# Side-chain replacements in a minibinder against a Sel1 repeat family protein

The target is a Sel1 repeat family protein: MKRLLLSLFCATALLSPSLAQDATDVADMSNAQIAAQARDLHPAALYLLASRLLYEGKGQEAANWMYAGQLRYRFSITAGGDEARDDQILFSALSEQVGRPVNEYIAGDVDEWLAAMAWALEWDAQTPNNVTSKSENAEALANVRSGLERLIADVETNRETIPQEREANGLENR

The starting minibinder, 65 residues long: MTLFEKIFLIIFSSKKEEIAEKLEELQKEYSAEEILKMLKKYKYMFKWDKDLYEELEKEVEKALQ

All structures and changes in binding described here are computed predictions, not measurements.

## Variant 1

Here's the takeaway for Leu9→Ile/Lys41→Arg/Tyr44→Phe in the binder: predicted binding deteriorates sharply. In the starting design, our first incumbent, Leu9 rests on target Gln88 and Ser92, Lys41 on target Asn169 and Leu171, and Tyr44 on target Trp113, Leu151, Val155 and Ile162. The replacements look conservative, yet no reliable complex emerges to show which does the harm.

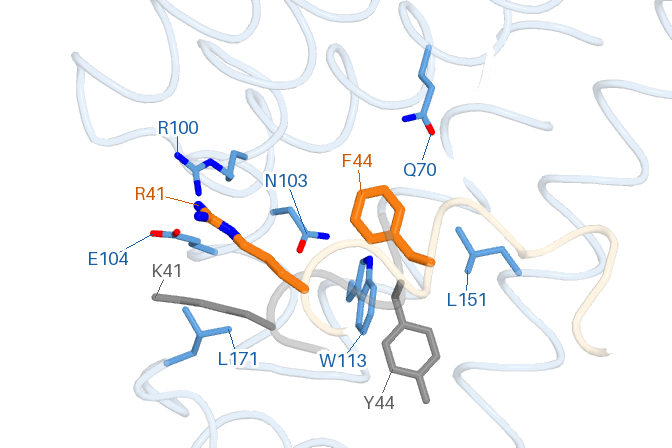
Tyr44→Phe and Lys41→Arg overlaid on the incumbent's pose, with old side chains gray, new ones orange, and target residues, including Trp113, Leu151 and Leu171, blue. Each close-up shows one of several predicted models, with close polar atoms joined by dashes; only those that persist from model to model count as bonds in the text.

## Variant 2

Here's what Glu5→Gln/Tyr42→Asn/Lys47→Met does to this binder: it greatly lowers predicted affinity. In the incumbent, Glu5 lies against target Ser92, Ala93 and Glu96, Tyr42 hydrogen-bonds to target Arg100 and Glu104, and Lys47 forms a salt bridge with target Asp154. Asparagine may be too short to stand in for tyrosine, but the variant's placement is too uncertain to tell.

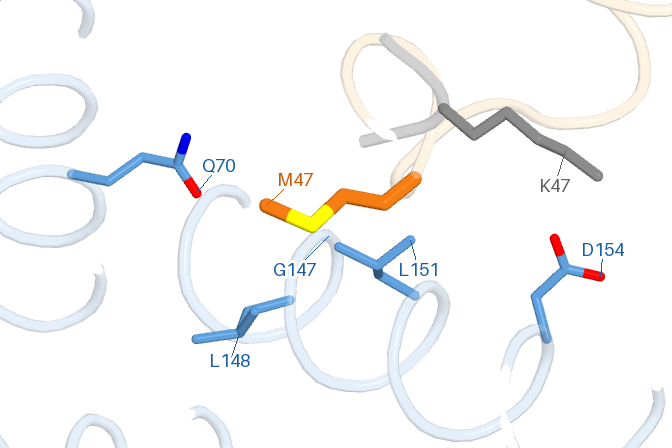
Lys47→Met overlaid on the incumbent's pose, near target Leu151 and Asp154.

## Variant 3

When introduced into this binder, Thr2→Asn/Phe8→Ser/Tyr42→Arg is predicted to improve binding greatly. Asn2, in the N-terminal loop, adds a hydrogen bond to target Glu96, which threonine only leaned on. In helix 3, Arg42 trades tyrosine's hydrogen bonds for a salt bridge with target Glu104, despite the like charge of target Arg100 nearby. Binder Asp49 also pairs with target Arg74.

Together these gains presumably outweigh the loss of Phe8's packing against target Phe91, Ser92 and Ser95. All three replacements carry forward in the new incumbent.

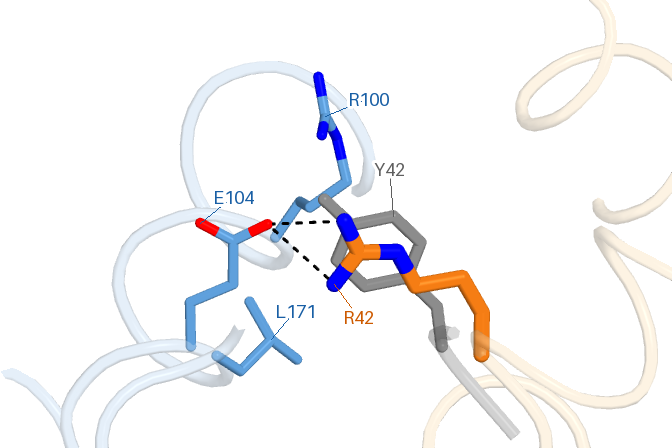
Tyr42→Arg beside target Arg100, Glu104 and Leu171.

## Variant 4

Judged against the incumbent, Asn2→Thr/Ile11→Val/Lys47→Ala confers greatly diminished predicted binding. Thr2 gives up the hydrogen bond to target Glu96, and Ala47, in the loop after helix 3, loses the salt bridge to target Asp154. Binder position 11 makes no lasting contact either way, so the lost polar interactions are the likelier cause.

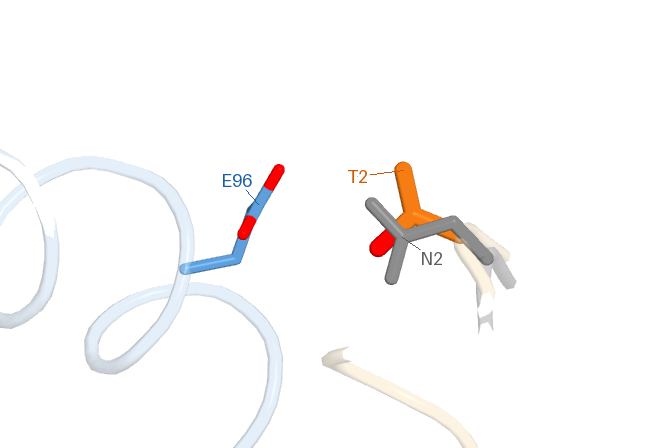
Asn2→Thr beside target Glu96.

## Variant 5

Per the model, Met1→Arg/Glu5→Lys/Tyr44→Leu probably impairs recognition of the target severely. Neither Arg1 nor Lys5 holds a contact, whereas Glu5 engaged target Ser92 and Glu96. The binder shifts, and Leu44 lies against target Glu165, Asn169 and Leu171, away from the hydrophobic patch around target Trp113. Weakened anchoring of both helices 1 and 3 may explain the move.

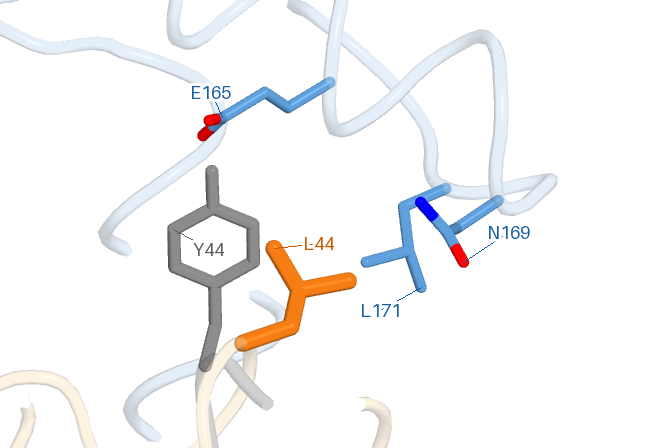
Tyr44→Leu near target Glu165, Asn169 and Leu171, with the old binder overlaid on the new pose.

## Variant 6

Here's the takeaway for Phe4→Asn/Glu5→Pro/Lys47→Ala: modelled binding falls steeply. Asn4 keeps Phe4's contact with target Glu96 but not Ser95. Pro5 only grazes the target and, lacking a backbone NH, may disturb helix 1. Ala47 again forfeits target Asp154, while binder Phe12 leaves target Arg74 and Ile77 for Ser92 and Ser95.

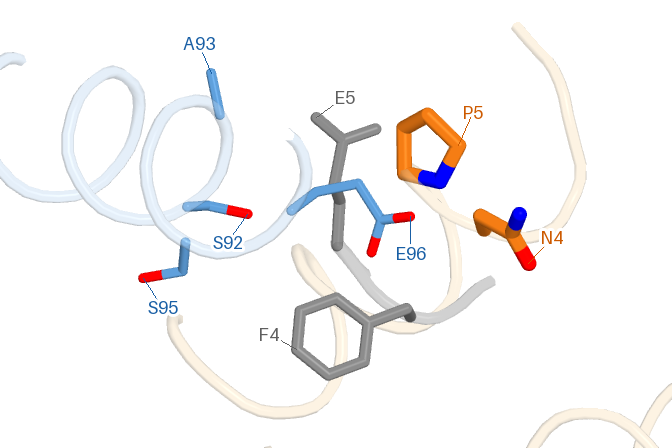
Glu5→Pro and Phe4→Asn near target Ser92, Ala93, Ser95 and Glu96.

## Variant 7

Here's what Ser8→Phe/Arg42→Tyr/Lys47→Met does to this binder: it raises predicted affinity. Phe8 again covers target Phe91, Ser92 and Ser95, a surface serine hardly reached. Tyr42 hydrogen-bonds to target Glu104 without placing a positive charge beside target Arg100, and binder Tyr44 gains a hydrogen bond to target Asn158.

Met47 loses the salt bridge but, unlike alanine, still lies against target Asp154, suggesting that reach may matter more than charge here. Methionine also appeared in variant 2, so its own effect remains unresolved. This variant becomes the incumbent, differing from the start only by Asn2 and Met47.

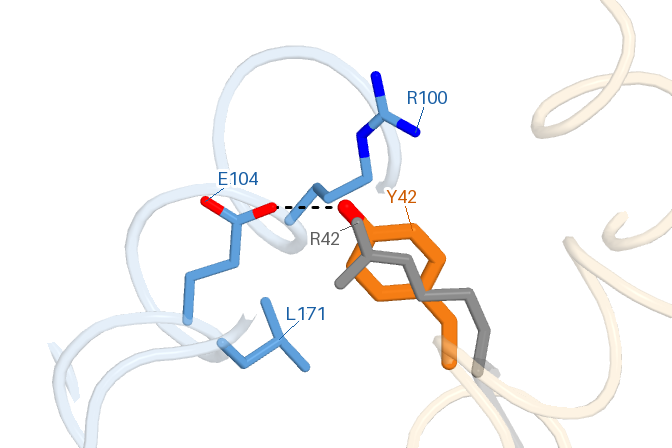
Arg42→Tyr beside target Arg100, Glu104 and Leu171.

## Variant 8

When introduced into this binder, Phe4→Arg/Glu5→Ile/Phe8→Tyr is expected to impair binding badly. The original residues form the face of helix 1 that meets the target between Phe91 and Arg100. Arg4 might be repelled by target Arg100, and Tyr8 adds a hydroxyl that could be costly to bury. Without a dependable bound structure, both ideas remain conjecture.

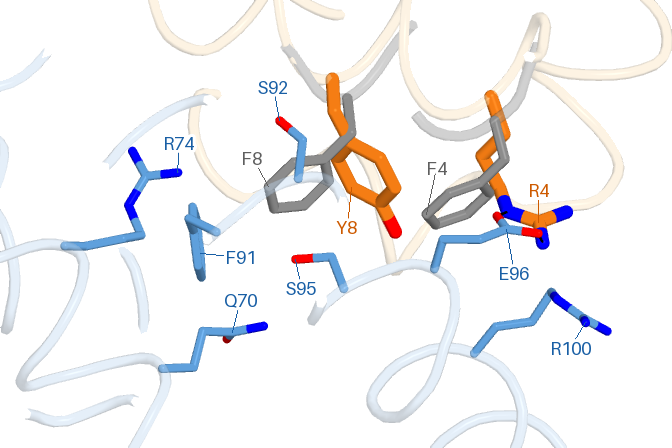
Phe8→Tyr and Phe4→Arg with target Phe91, Ser95, Glu96 and Arg100.

## Variant 9

Judged against the incumbent, Met1→Tyr/Met45→Gly/Met47→Val confers diminished predicted binding. Met45 lay across target Gly99, Arg100 and Asn103, whereas glycine scarcely reaches the last of these and may also loosen helix 3. The short, branched Val47 loses target Asp154. Tyr1 finds a new contact with target Ile89, apparently too little to compensate.

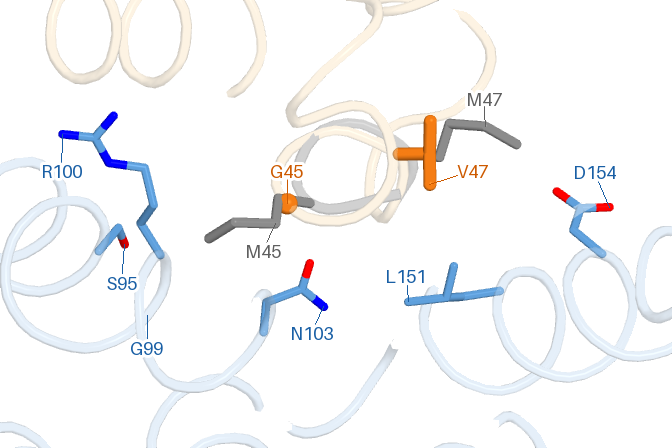
Met45→Gly and Met47→Val near target Gly99, Arg100, Asn103 and Asp154.

## Variant 10

Per the model, Phe12→Met/Tyr44→Gln/Trp48→Tyr probably weakens recognition of the target drastically. In the incumbent, Phe12 meets target Arg74, Ile77 and Phe91, and Tyr44 covers the patch around target Trp113. The binder's loop residue Trp48 nestles among target Gln70, Leu71, Arg74, Val144, Gly147 and Leu148, hydrogen-bonding to the backbone of Val144. The variant cannot be placed reliably, plausibly because so much aromatic surface disappears at once.

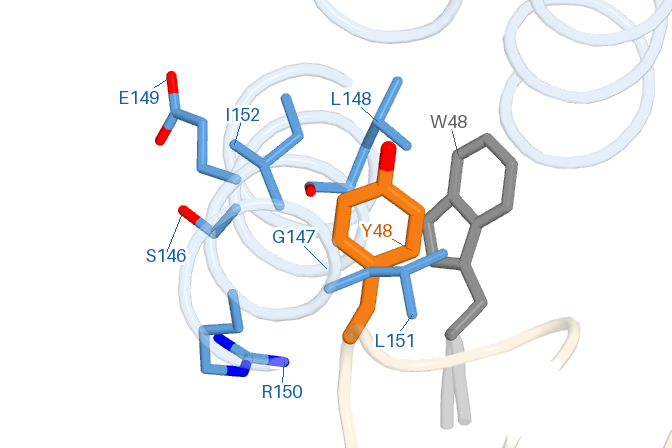
Trp48→Tyr overlaid on the incumbent's pose, near target Gly147, Leu148 and Leu151.

## Variant 11

Here's the takeaway for Phe4→Ser/Phe8→Ser/Tyr42→Glu: computed binding deteriorates greatly. Both serines surrender aromatic packing, although Ser8 hydrogen-bonds to target Glu96. Glu42 forms a salt bridge with target Arg100 but approaches the like-charged Glu96, which also loses its hydrogen bond to binder Asn2. Since variant 3 accommodated Ser8, suspicion falls on the other replacements, or on removing both phenylalanines together.

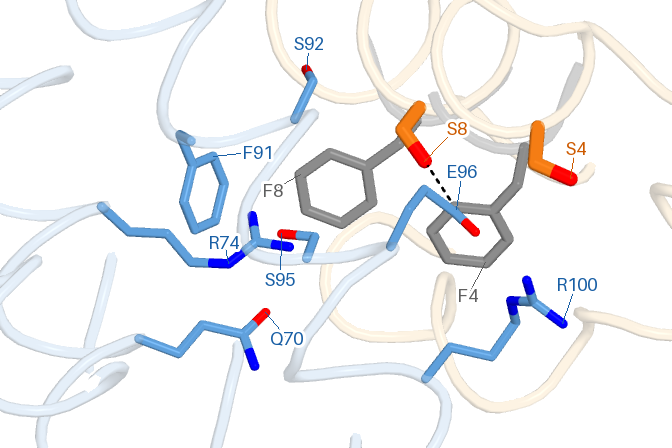
Phe8→Ser and Phe4→Ser near target Phe91, Ser95, Glu96 and Arg100.

## Variant 12

Here's what Lys40→Glu/Asp49→Leu/Lys50→Thr does to this binder: it lowers expected affinity. Position 40 only brushes target Asn169 before and after. Leu49, however, cannot keep the salt bridge to target Arg74, nor Thr50 the one from helix 4 to target Asp154. Neighboring binder Trp48 loses some packing and its hydrogen bond, so these charge pairs may help seat the loop.

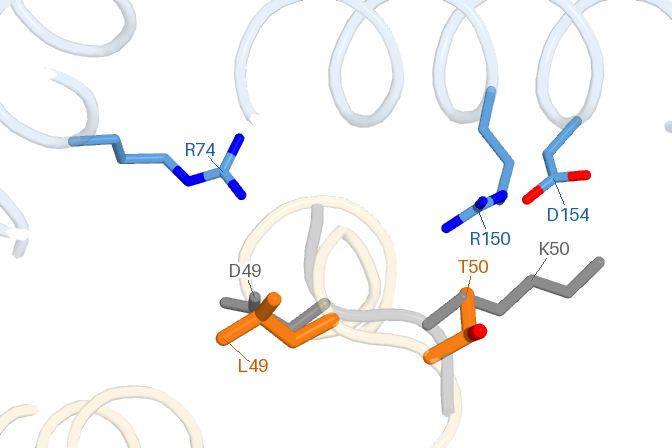
Lys50→Thr and Asp49→Leu near target Arg74, Arg150 and Asp154.

## Variant 13

When introduced into this binder, Glu5→Tyr/Tyr44→His/Trp48→Asp is predicted to impair binding severely. No trustworthy pose results, so we reason from the old contacts. Tyr5 adds bulk near target Ser92, His44 offers less nonpolar surface to the patch around target Trp113, and Asp48 puts a small charged group where a broad ring sat.

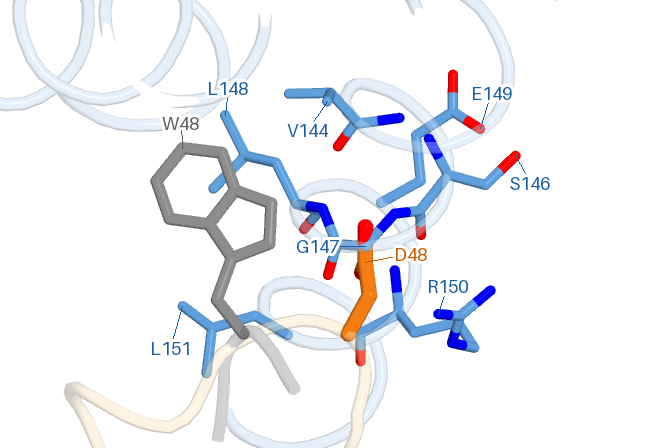
Trp48→Asp overlaid on the incumbent's pose, near target Val144, Gly147 and Leu148.

## Variant 14

Judged against the incumbent, Met1→Thr/Glu5→Thr/Trp48→Tyr confers much weaker modelled binding. Thr1 loses a marginal contact, and Thr5 keeps target Ser92 but not Ala93 or Glu96. Tyr48 retains most of tryptophan's interactions, including the hydrogen bond, but misses target Leu71. These modest differences do not fully explain so large a drop.

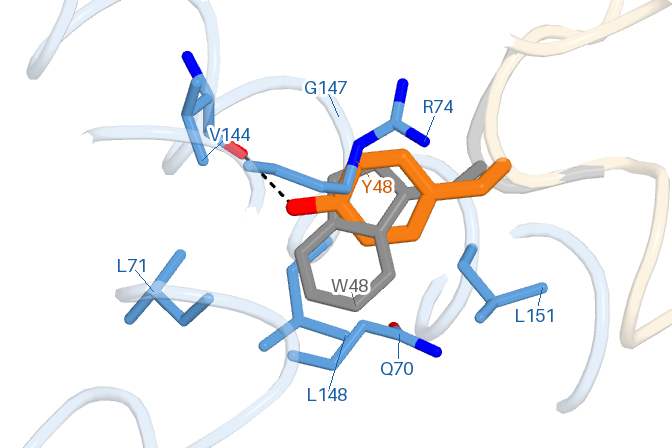
Trp48→Tyr among target Gln70, Leu71, Arg74, Val144 and Leu148.

## Variant 15

Per the model, Glu5→Asp/Met38→Tyr/Trp48→Arg probably impairs recognition of the target heavily. Asp5 keeps glutamate's charge but is shorter and less suited to a helix, while Met38 had only skimmed target Arg100. Arg48 would bring positive charge into a partly hydrophobic site beside target Arg74. That is a plausible liability, though the bound arrangement is unresolved.

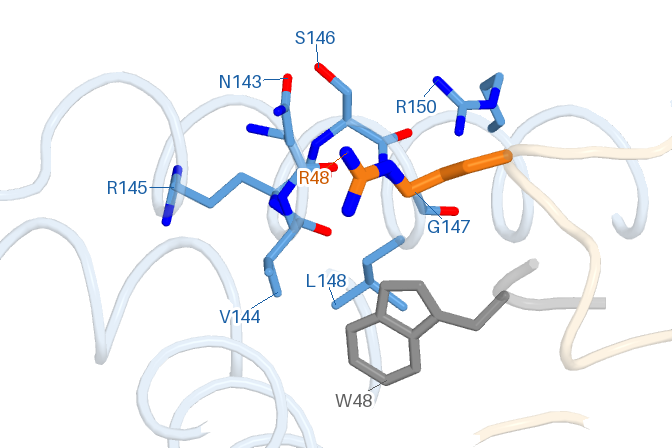
Trp48→Arg overlaid on the incumbent's pose, near target Val144, Gly147 and Leu148.

## Variant 16

Here's the takeaway for Lys41→Arg/Tyr42→Leu/Lys50→Arg: predicted binding drops sharply. Leu42 cannot make tyrosine's hydrogen bond to target Glu104. The arginines preserve charge but add bulk where Lys41 met target Asn169 and Leu171 and where Lys50 paired with target Asp154. No convincing complex forms, so the cause stays open.

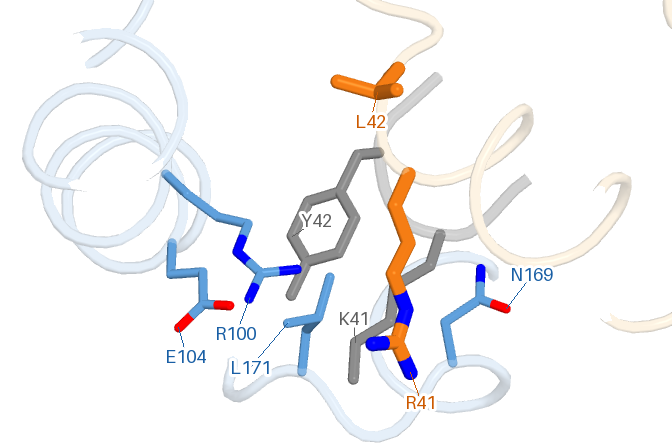
Lys41→Arg and Tyr42→Leu overlaid on the incumbent's pose, near target Arg100, Glu104, Asn169 and Leu171.

## What this target wants from a binder

The best design overall is variant 7, equivalent to the start with Thr2→Asn/Lys47→Met and predicted to bind far better than it.

Its sequence: MNLFEKIFLIIFSSKKEEIAEKLEELQKEYSAEEILKMLKKYKYMFMWDKDLYEELEKEVEKALQ

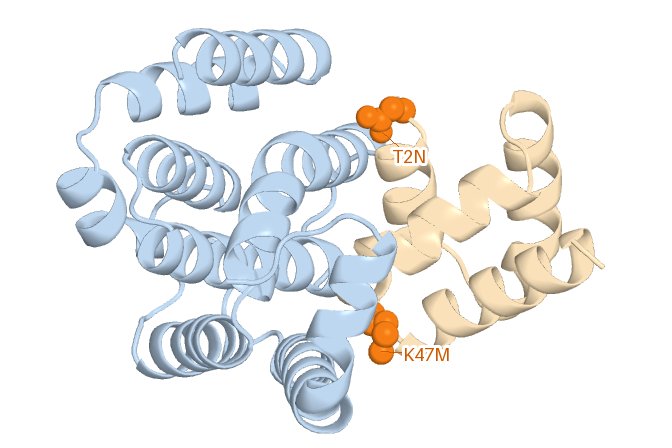
The whole final complex, with the target pale blue, the binder pale orange, and the side chains from Thr2→Asn/Lys47→Met as orange spheres.

Because replacements always came in threes, preferences at single positions are inferences. The predictions favor large aromatic anchors: Tyr44 on the hydrophobic patch around target Trp113, with a hydrogen bond to target Asn158, and Trp48 between the target helices bearing Leu71 and Val144. Along binder helix 1, they favor Phe4, Phe8 and Phe12 for packing, although serine at 8 can be accommodated, and Glu5 against target Ser92, Ala93 and Glu96.

Around these anchors, they favor Asn2 as a hydrogen-bond donor to target Glu96, tyrosine or perhaps arginine at 42 to reach target Glu104, Met45 over target Gly99, and a long side chain such as methionine or lysine at 47. Binder Asp49 and Lys50 supply opposite charges for target Arg74 and Asp154.

The predictions argue against shortening binder positions 45 and 47, removing the charges at 49 and 50, or trusting a replacement because it looks conservative. Above all, they favor leaving the binder's Phe4, Glu5, Tyr44 and Trp48 alone, since every variant that alters any of them is predicted to bind far worse.